Scientist: The target is a nuclear transport factor 2 family protein from Actinomycetes, with this sequence: MEQVLRCYSLVDSGDVPALVDLFTDDVTYHRPGYQPIVGRDAFERFYRAVRMIREGEHIVDTLLADDAKVAVHGRFHGVLHDGKDVDLRFADFFVVEDDGRISRRDTFFFAPLV

The starting design is a 76-residue minibinder: GEENLAPLYSPEQREQLFLGAVYFFAREEGIDVSKYKYESFSEEDKDKIVNIQARFLDGKISIDELKRLLAKYLKQ

The predicted pose of the binder on its target:
Amino acid sequence: MEQVLRCYSLVDSGDVPALVDLFTDDVTYHRPGYQPIVGRDAFERFYRAVRMIREGEHIVDTLLADDAKVAVHGRFHGVLHDGKDVDLRFADFFVVEDDGRISRRDTFFFAPLV
Amino acid sequence: GEENLAPLYSPEQREQLFLGAVYFFAREEGIDVSKYKYESFSEEDKDKIVNIQARFLDGKISIDELKRLLAKYLKQ
Repeated sequence: MEQVLRCYSLVDSGDVPALVDLFTDDVTYHRPGYQPIVGRDAFERFYRAVRMIREGEHIVDTLLADDAKVAVHGRFHGVLHDGKDVDLRFADFFVVEDDGRISRRDTFFFAPLV
Repeated sequence: GEENLAPLYSPEQREQLFLGAVYFFAREEGIDVSKYKYESFSEEDKDKIVNIQARFLDGKISIDELKRLLAKYLKQ
């Protein structure tokens, strides 16, 4: 639970080194818009040079934990590097290992496709 | 030869990769990102930039090489 809230805080503050330290070497990150991001090095590359969000805030509305699994539902407010506003609802599913590091993050955006 | 990873991505995902590369380059060079419009690039240049970004994300090129390769398309 604490590691998940810290993940959002570090993403929002842009502290990439501290953010990367929260994840295992073999992390898998599935998020809309990209092929799966596999491994800590790819995770760092994404946050350093690929991610479109300039700044923002994750607001956690619901957090549920059962053993290693953590589910989050929330809202995100932010701005892209081109100045475009982002305002969306999201869900995240995490796996947190015994040592407290995150090994999996699956992100879903509330957006119509069908 | 240069591996083409762009086909792994949908058209919307390719635009996202393109914009990410442009945002990174603009930050590194201190350029106003509004200078770059996706629609103003040729389809050939879009494909090249998308592939460079995809190869970077895949670990095929370093961050220094990313910056150097992007400069060929974005410094003009």

Where do they meet?

Colleague: Every structure and outcome here is computed, not measured. The site spans a target loop from Gly33 to Ile37, a helix bearing Arg45, Phe46 and Arg48, and loop residues Ala49, Val50, Met52, His81 and Asp82. The binder's opening loop meets target Gln35, its first helix runs from target Gly33 toward Asp82, and its second lies against target Arg45, Phe46, Ala49 and Val50.

Scientist: With the starting design as the current lead, what does F56V do?

Colleague: It is predicted to diminish binding. Binder Phe56, in the second helix, rests against target Arg45, Ala49 and Val50, and its backbone hydrogen-bonds to that arginine. The mutant cannot be placed reliably, probably because valine is too short to cover this patch.

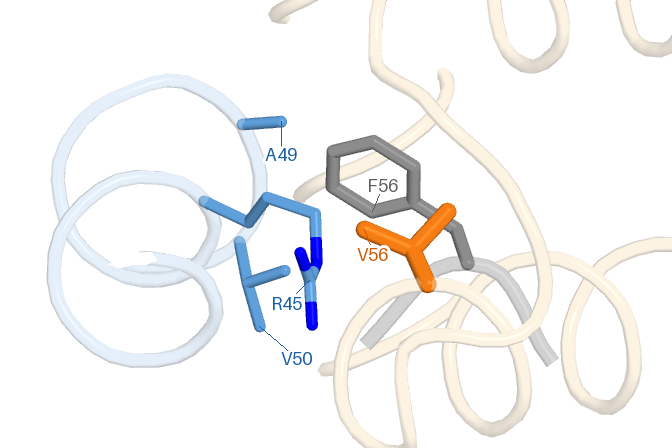
F56V beside target Arg45, Ala49 and Val50, with the old side chain gray, the new one orange and target residues blue. Each close-up shows one of several predicted models, with close polar atoms joined by dashes; the text counts only contacts that most of the models share.

Scientist: What about Q13E/R27K?

Colleague: Predicted affinity is about the same, so the current lead stays. In the binder's first helix, Glu13 touches target Gly33 as glutamine does. Lys27 loses arginine's hydrogen bonds to target His81 and the Arg48 backbone, while binder Gln16 gains one to the target's Gly33 backbone. Gains and losses may cancel.

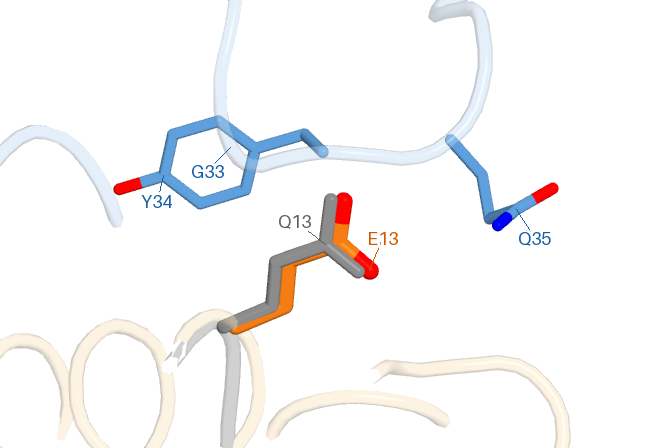
Q13E with target Gly33, Tyr34 and Gln35.

Scientist: And F24Y/R27M/L57K/L66V?

Colleague: Predicted affinity falls sharply, and no dependable pose emerges. In the current lead, binder Phe24 contacts target Ala49, which binder Leu66 only grazes. Binder Arg27 makes those hydrogen bonds, and Leu57 lies on target Phe46 and Val50. A charged lysine on that greasy patch is a plausible problem, but four substitutions share the result.

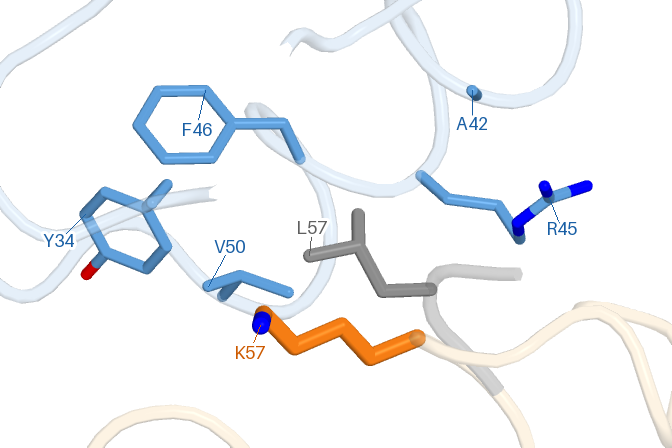
L57K with target Tyr34, Ala42, Arg45, Phe46 and Val50.

Scientist: What does F24Y do alone?

Colleague: Predicted binding hardly changes, and the substitution is not kept. Either ring sits against target Ala49, so the added hydroxyl seems tolerated. By itself, it does not explain the previous mutant's loss.

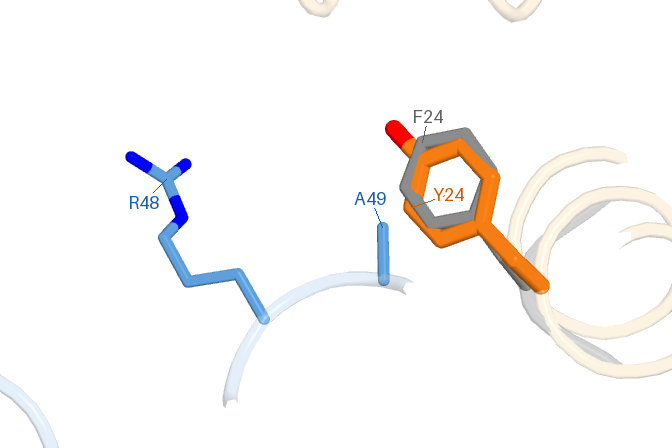
F24Y near target Arg48 and Ala49.

Scientist: How does L8Q fare in the opening loop?

Colleague: Predicted affinity falls. Binder residue 8 keeps its backbone hydrogen bond to target Gln35, but glutamine lacks leucine's packing against that residue. That lost contact is the likely cost.

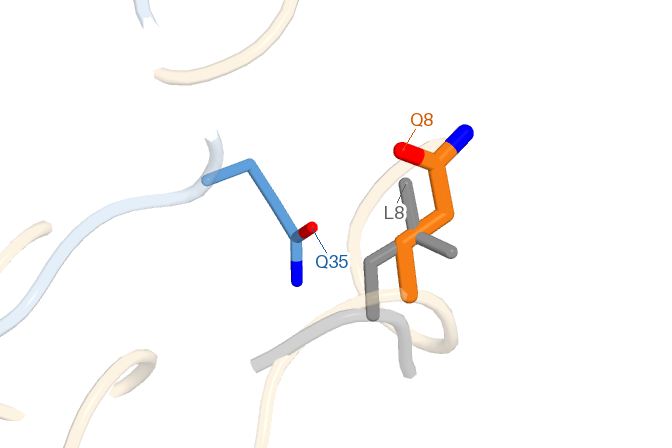
L8Q beside target Gln35.

Scientist: What happens with Q13E/D58K?

Colleague: The pair is predicted to boost binding, and this mutant becomes the current lead. Binder Glu13 still touches target Gly33, adds contact with Tyr34 and hydrogen-bonds to Gln35. Binder residue 58, in the second helix, only brushes target Arg45 before and after. Meanwhile, binder Tyr9 loses contact with target Tyr34, and binder Leu57 with target Val50. Glutamate's new contacts may help, but Q13E/R27K shows no gain, and neither substitution is isolated here.

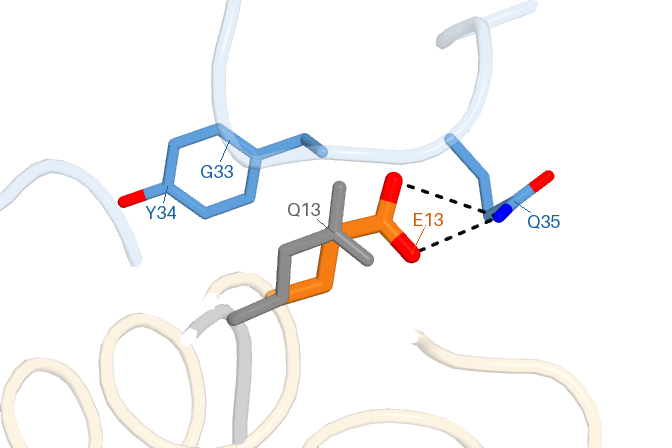
Q13E alongside target Gly33, Tyr34 and Gln35.

Scientist: From there, what about Y9Q/G20I?

Colleague: It is predicted to diminish binding greatly, leaving the binder's placement uncertain. Binder Tyr9 otherwise leans on target Gln35, while Gly20, in the binder's first helix, just skims target Ala49, Val50 and Met52. There may be no room for a branched isoleucine, although losing the tyrosine could also matter.

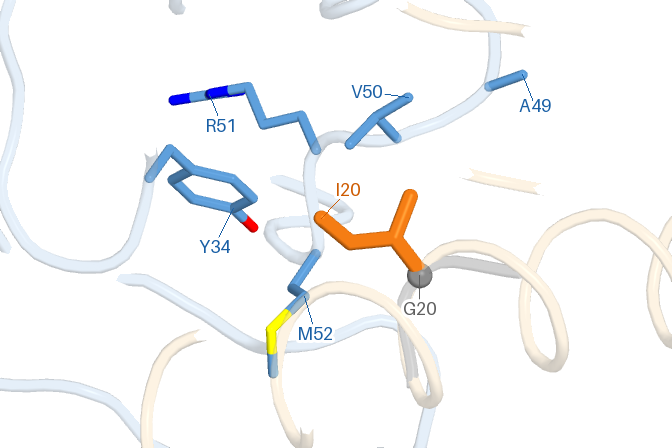
G20I laid onto the earlier design's pose, with target Tyr34, Ala49, Val50, Arg51 and Met52.

Scientist: And E13K?

Colleague: Predicted affinity falls steeply. Binder Glu13 engages target Gly33, Tyr34 and Gln35, whereas the lysine mutant has no reliable pose. Both glutamate and the original glutamine can accept hydrogen bonds through their side chains. Lysine cannot, and its positive charge may also suit this loop poorly.

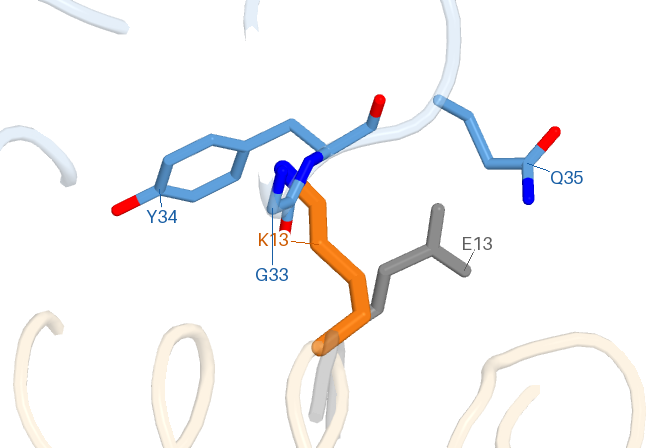
E13K laid onto the earlier design's pose, with target Gly33, Tyr34 and Gln35.

Scientist: What does Q16N do in the first helix?

Colleague: Predicted affinity rises, making this the current lead. Binder Gln16 lies against target Gly33, Tyr34 and Met52. Asparagine keeps the latter two contacts and hydrogen-bonds to the Gly33 backbone. Being one methylene shorter, it probably presents its amide at a more suitable distance.

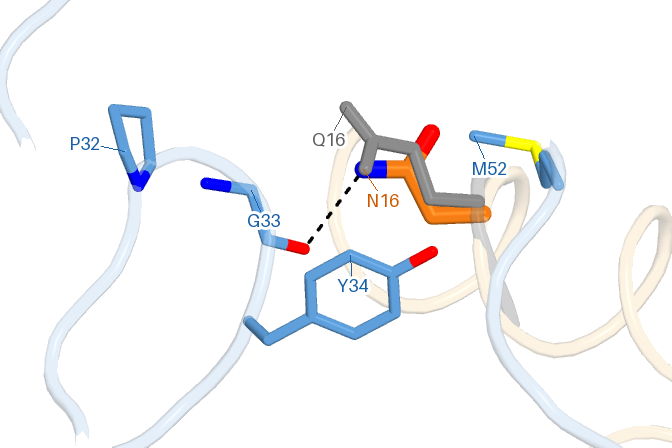
Q16N with target Pro32, Gly33, Tyr34 and Met52.

Scientist: How about Y23I/Q53Y/F56W/K58R?

Colleague: Together they are predicted to diminish binding severely, with no trustworthy complex. In the current lead, binder Tyr23 touches target Met52, His81 and Asp82, hydrogen-bonding to the aspartate as isoleucine's side chain cannot. Binder Gln53 bonds to the target's Ala49 backbone, close to binder Phe56, and larger rings at both positions might crowd the surface. Binder Lys58 has little contact to lose. The individual effects cannot be separated.

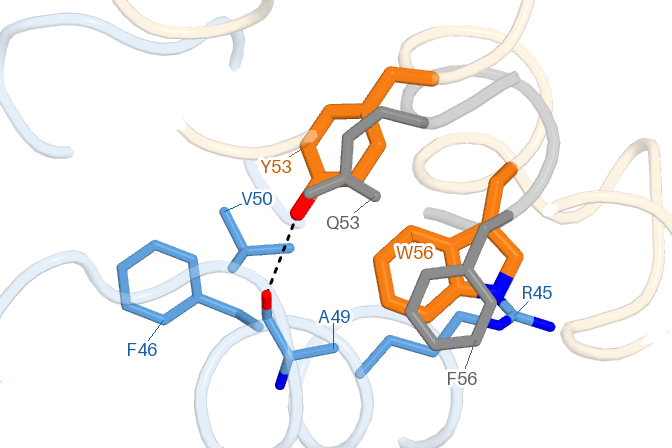
F56W/Q53Y with target Arg45, Phe46, Ala49 and Val50.

Scientist: And Q53L by itself?

Colleague: There is a large fall in predicted affinity. Binder Leu53 touches target Val50 but gives up the hydrogen bond to the Ala49 backbone. Binder Leu57 also loses its backbone bond to target Arg45, and new bonds from binder Glu13 to target Gln35 do not compensate. This suggests that glutamine's amide helps position the second helix.

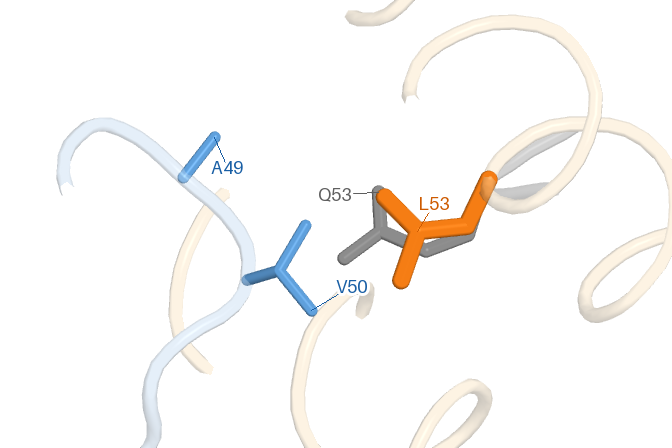
Q53L beside target Ala49 and Val50.

Scientist: What does L8Q do on the current lead?

Colleague: This time predicted affinity holds about level, and the current lead stands. Here binder Leu8 makes only the backbone hydrogen bond to target Gln35, which Gln8 preserves. The packing present in the starting design is already gone, which may explain why the same substitution now costs little.

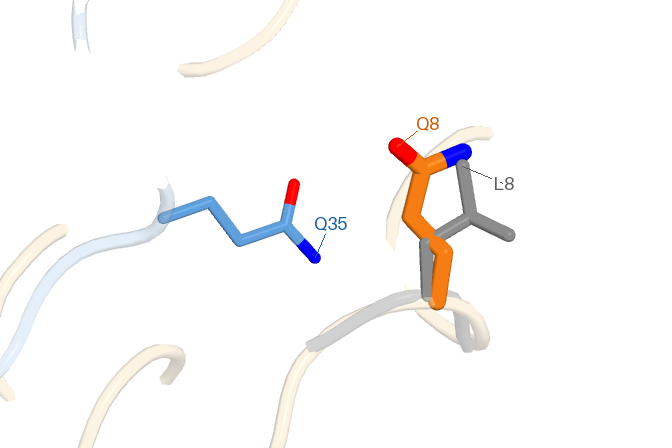
L8Q with target Gln35.

Scientist: And its neighbor, Y9H?

Colleague: That is predicted to diminish binding. Binder Tyr9 rests on target Gln35, but the smaller, more polar histidine holds no lasting contact. Binder Glu12 gains contact with target Gly33, and binder Glu13 bonds to the target's Gln35 backbone, apparently without making up for the tyrosine.

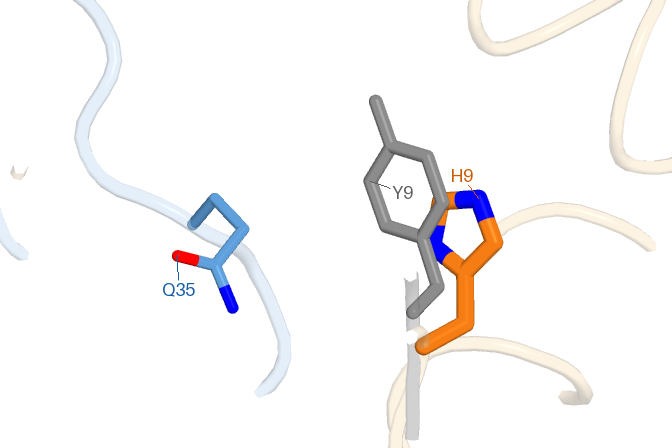
Y9H next to target Gln35.

Scientist: What comes of Y9F/N16D/F24M/L66F?

Colleague: Predicted affinity falls a long way, and the pose is unresolved. The substitutions alter binder Tyr9 at target Gln35, binder Phe24 and Leu66 near target Ala49, and binder Asn16 at target Gly33. Unlike asparagine, a charged aspartate side chain cannot donate a hydrogen bond to a backbone carbonyl, which is one possible cause among several.

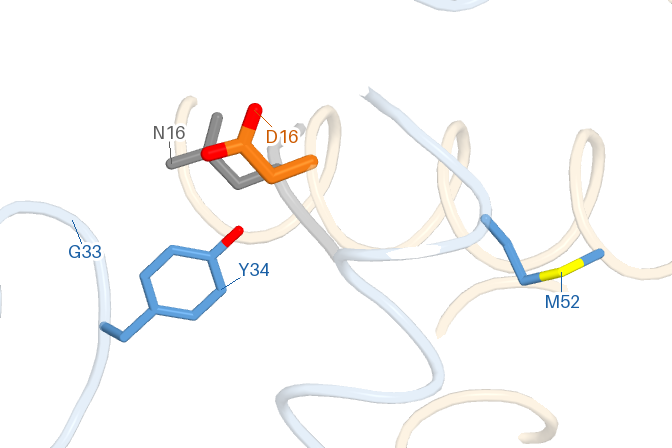
N16D with target Gly33, Tyr34 and Met52.

Scientist: What about G59Y, in the loop after the second helix?

Colleague: It is predicted to diminish binding markedly. Binder Gly59 scarcely meets target Arg45, whereas tyrosine's backbone hydrogen-bonds to it. Binder Lys60 gains a salt bridge with target Asp41, and target Gln35 gains a bond to binder Glu13 while losing the one to binder Leu8. These contacts do not explain the loss. Perhaps the loop needs a backbone shape that glycine adopts more easily.

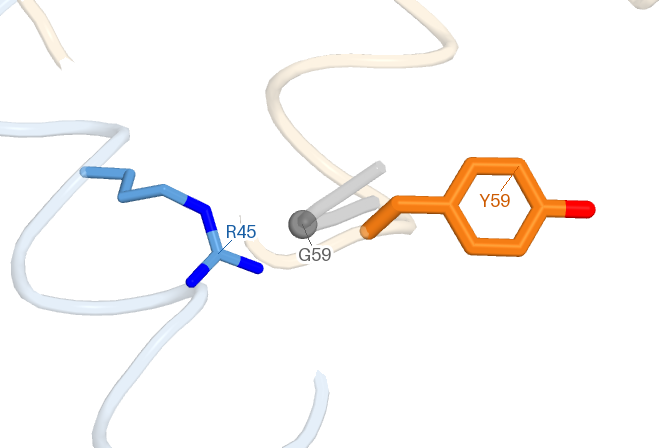
G59Y near target Arg45.

Scientist: How does A6V/L8Q/Y36L/L57F fare?

Colleague: It is predicted to boost binding, and all four substitutions enter the current lead. Binder loop positions 6 and 36 have no persistent target contact either way, and Gln8 retains the backbone bond to target Gln35. Binder Leu57 touches target Phe46 and bonds through its backbone to Arg45. Phenylalanine loses that bond but spans target Ile37, Phe46 and Val50. Wider hydrophobic coverage is a plausible explanation, though no mutant isolates it.

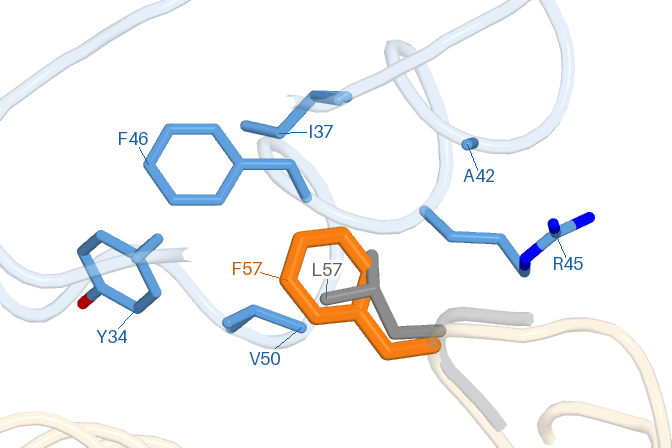
L57F with target Tyr34, Ile37, Ala42, Arg45, Phe46 and Val50.

Scientist: And N16Q/R27K/L36Y/F57L?

Colleague: Predicted affinity falls heavily. Binder Gln16 loses the bond to target Gly33 and the contact with Met52, and binder Lys27 lets go of target Arg48 and His81. Binder Leu57 recovers its bond to target Arg45 but no longer reaches Ile37 or Val50. Binder Glu13 also leaves target Tyr34, while binder residue 36 stays unengaged. Losses across the interface probably add up.

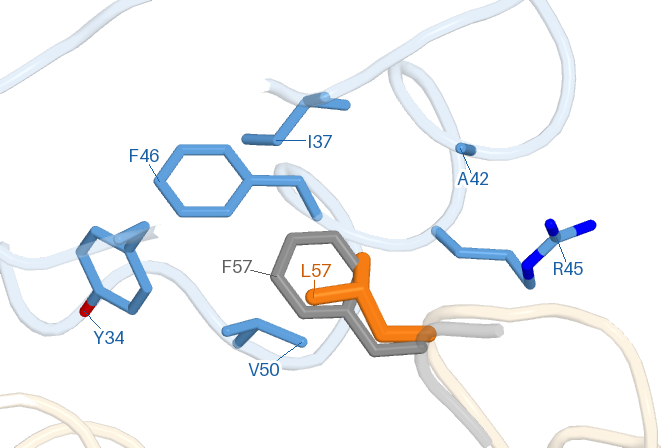
F57L with target Tyr34, Ile37, Ala42, Arg45, Phe46 and Val50.

Scientist: What does V33N/F56E do?

Colleague: The pair is predicted to diminish binding drastically, and no pose is dependable. Val33, in a binder loop, otherwise touches target Asp82, and binder Phe56 covers target Arg45, Ala49 and Val50. Glutamate might pair with the arginine, but it would put charge against two nonpolar residues. As with F56V, losing the ring probably hurts, though V33N may contribute.

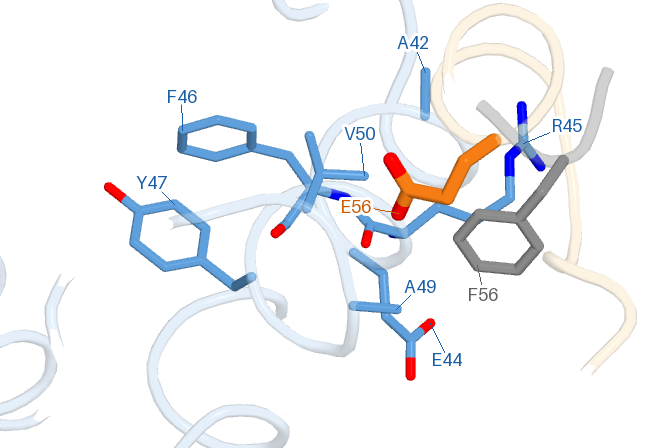
F56E laid onto the earlier design's pose, with target Ala42, Glu44, Arg45, Phe46, Tyr47, Ala49 and Val50.

Scientist: Which design is best overall?

Colleague: The one carrying A6V/L8Q/Q13E/Q16N/Y36L/L57F/D58K. Its predicted binding is far better than the starting design's, and its interface is modelled with confidence. Its sequence is: GEENLVPQYSPEERENLFLGAVYFFAREEGIDVSKLKYESFSEEDKDKIVNIQARFFKGKISIDELKRLLAKYLKQ

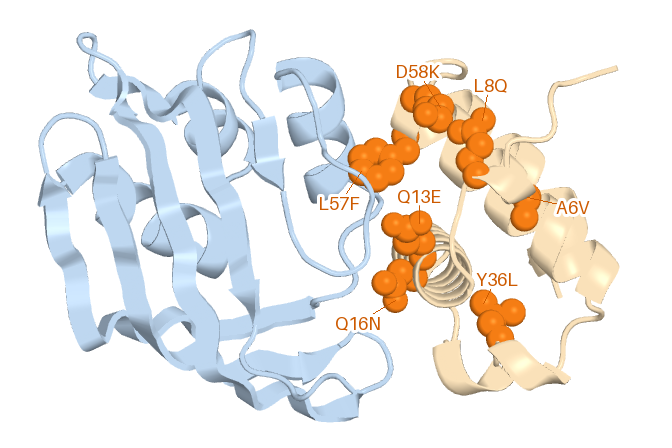
The whole final complex, with the target pale blue, the binder pale orange and side chains that differ from the start as orange spheres.

Scientist: So what does this target want from a binder?

Colleague: The predictions favor aromatic cover from the binder's second helix, with Phe56 over target Arg45, Ala49 and Val50, and Phe57 over target Ile37, Phe46 and Val50. They also favor amides that reach the target's backbone: binder Asn16 to Gly33, and binder Gln53 to Ala49. Along target Tyr34 and Gln35, they prefer tyrosine to histidine at binder position 9, and glutamate to lysine at 13. Binder Tyr23 and Arg27 engage the target's His81 and Asp82 edge, although neither is tested alone.

The predictions disfavor valine at binder position 56, leucine at 53 and tyrosine in place of Gly59. Less certainly, since the evidence comes from combined substitutions, they argue against bulk at binder Gly20 and charge at binder positions 56 and 57.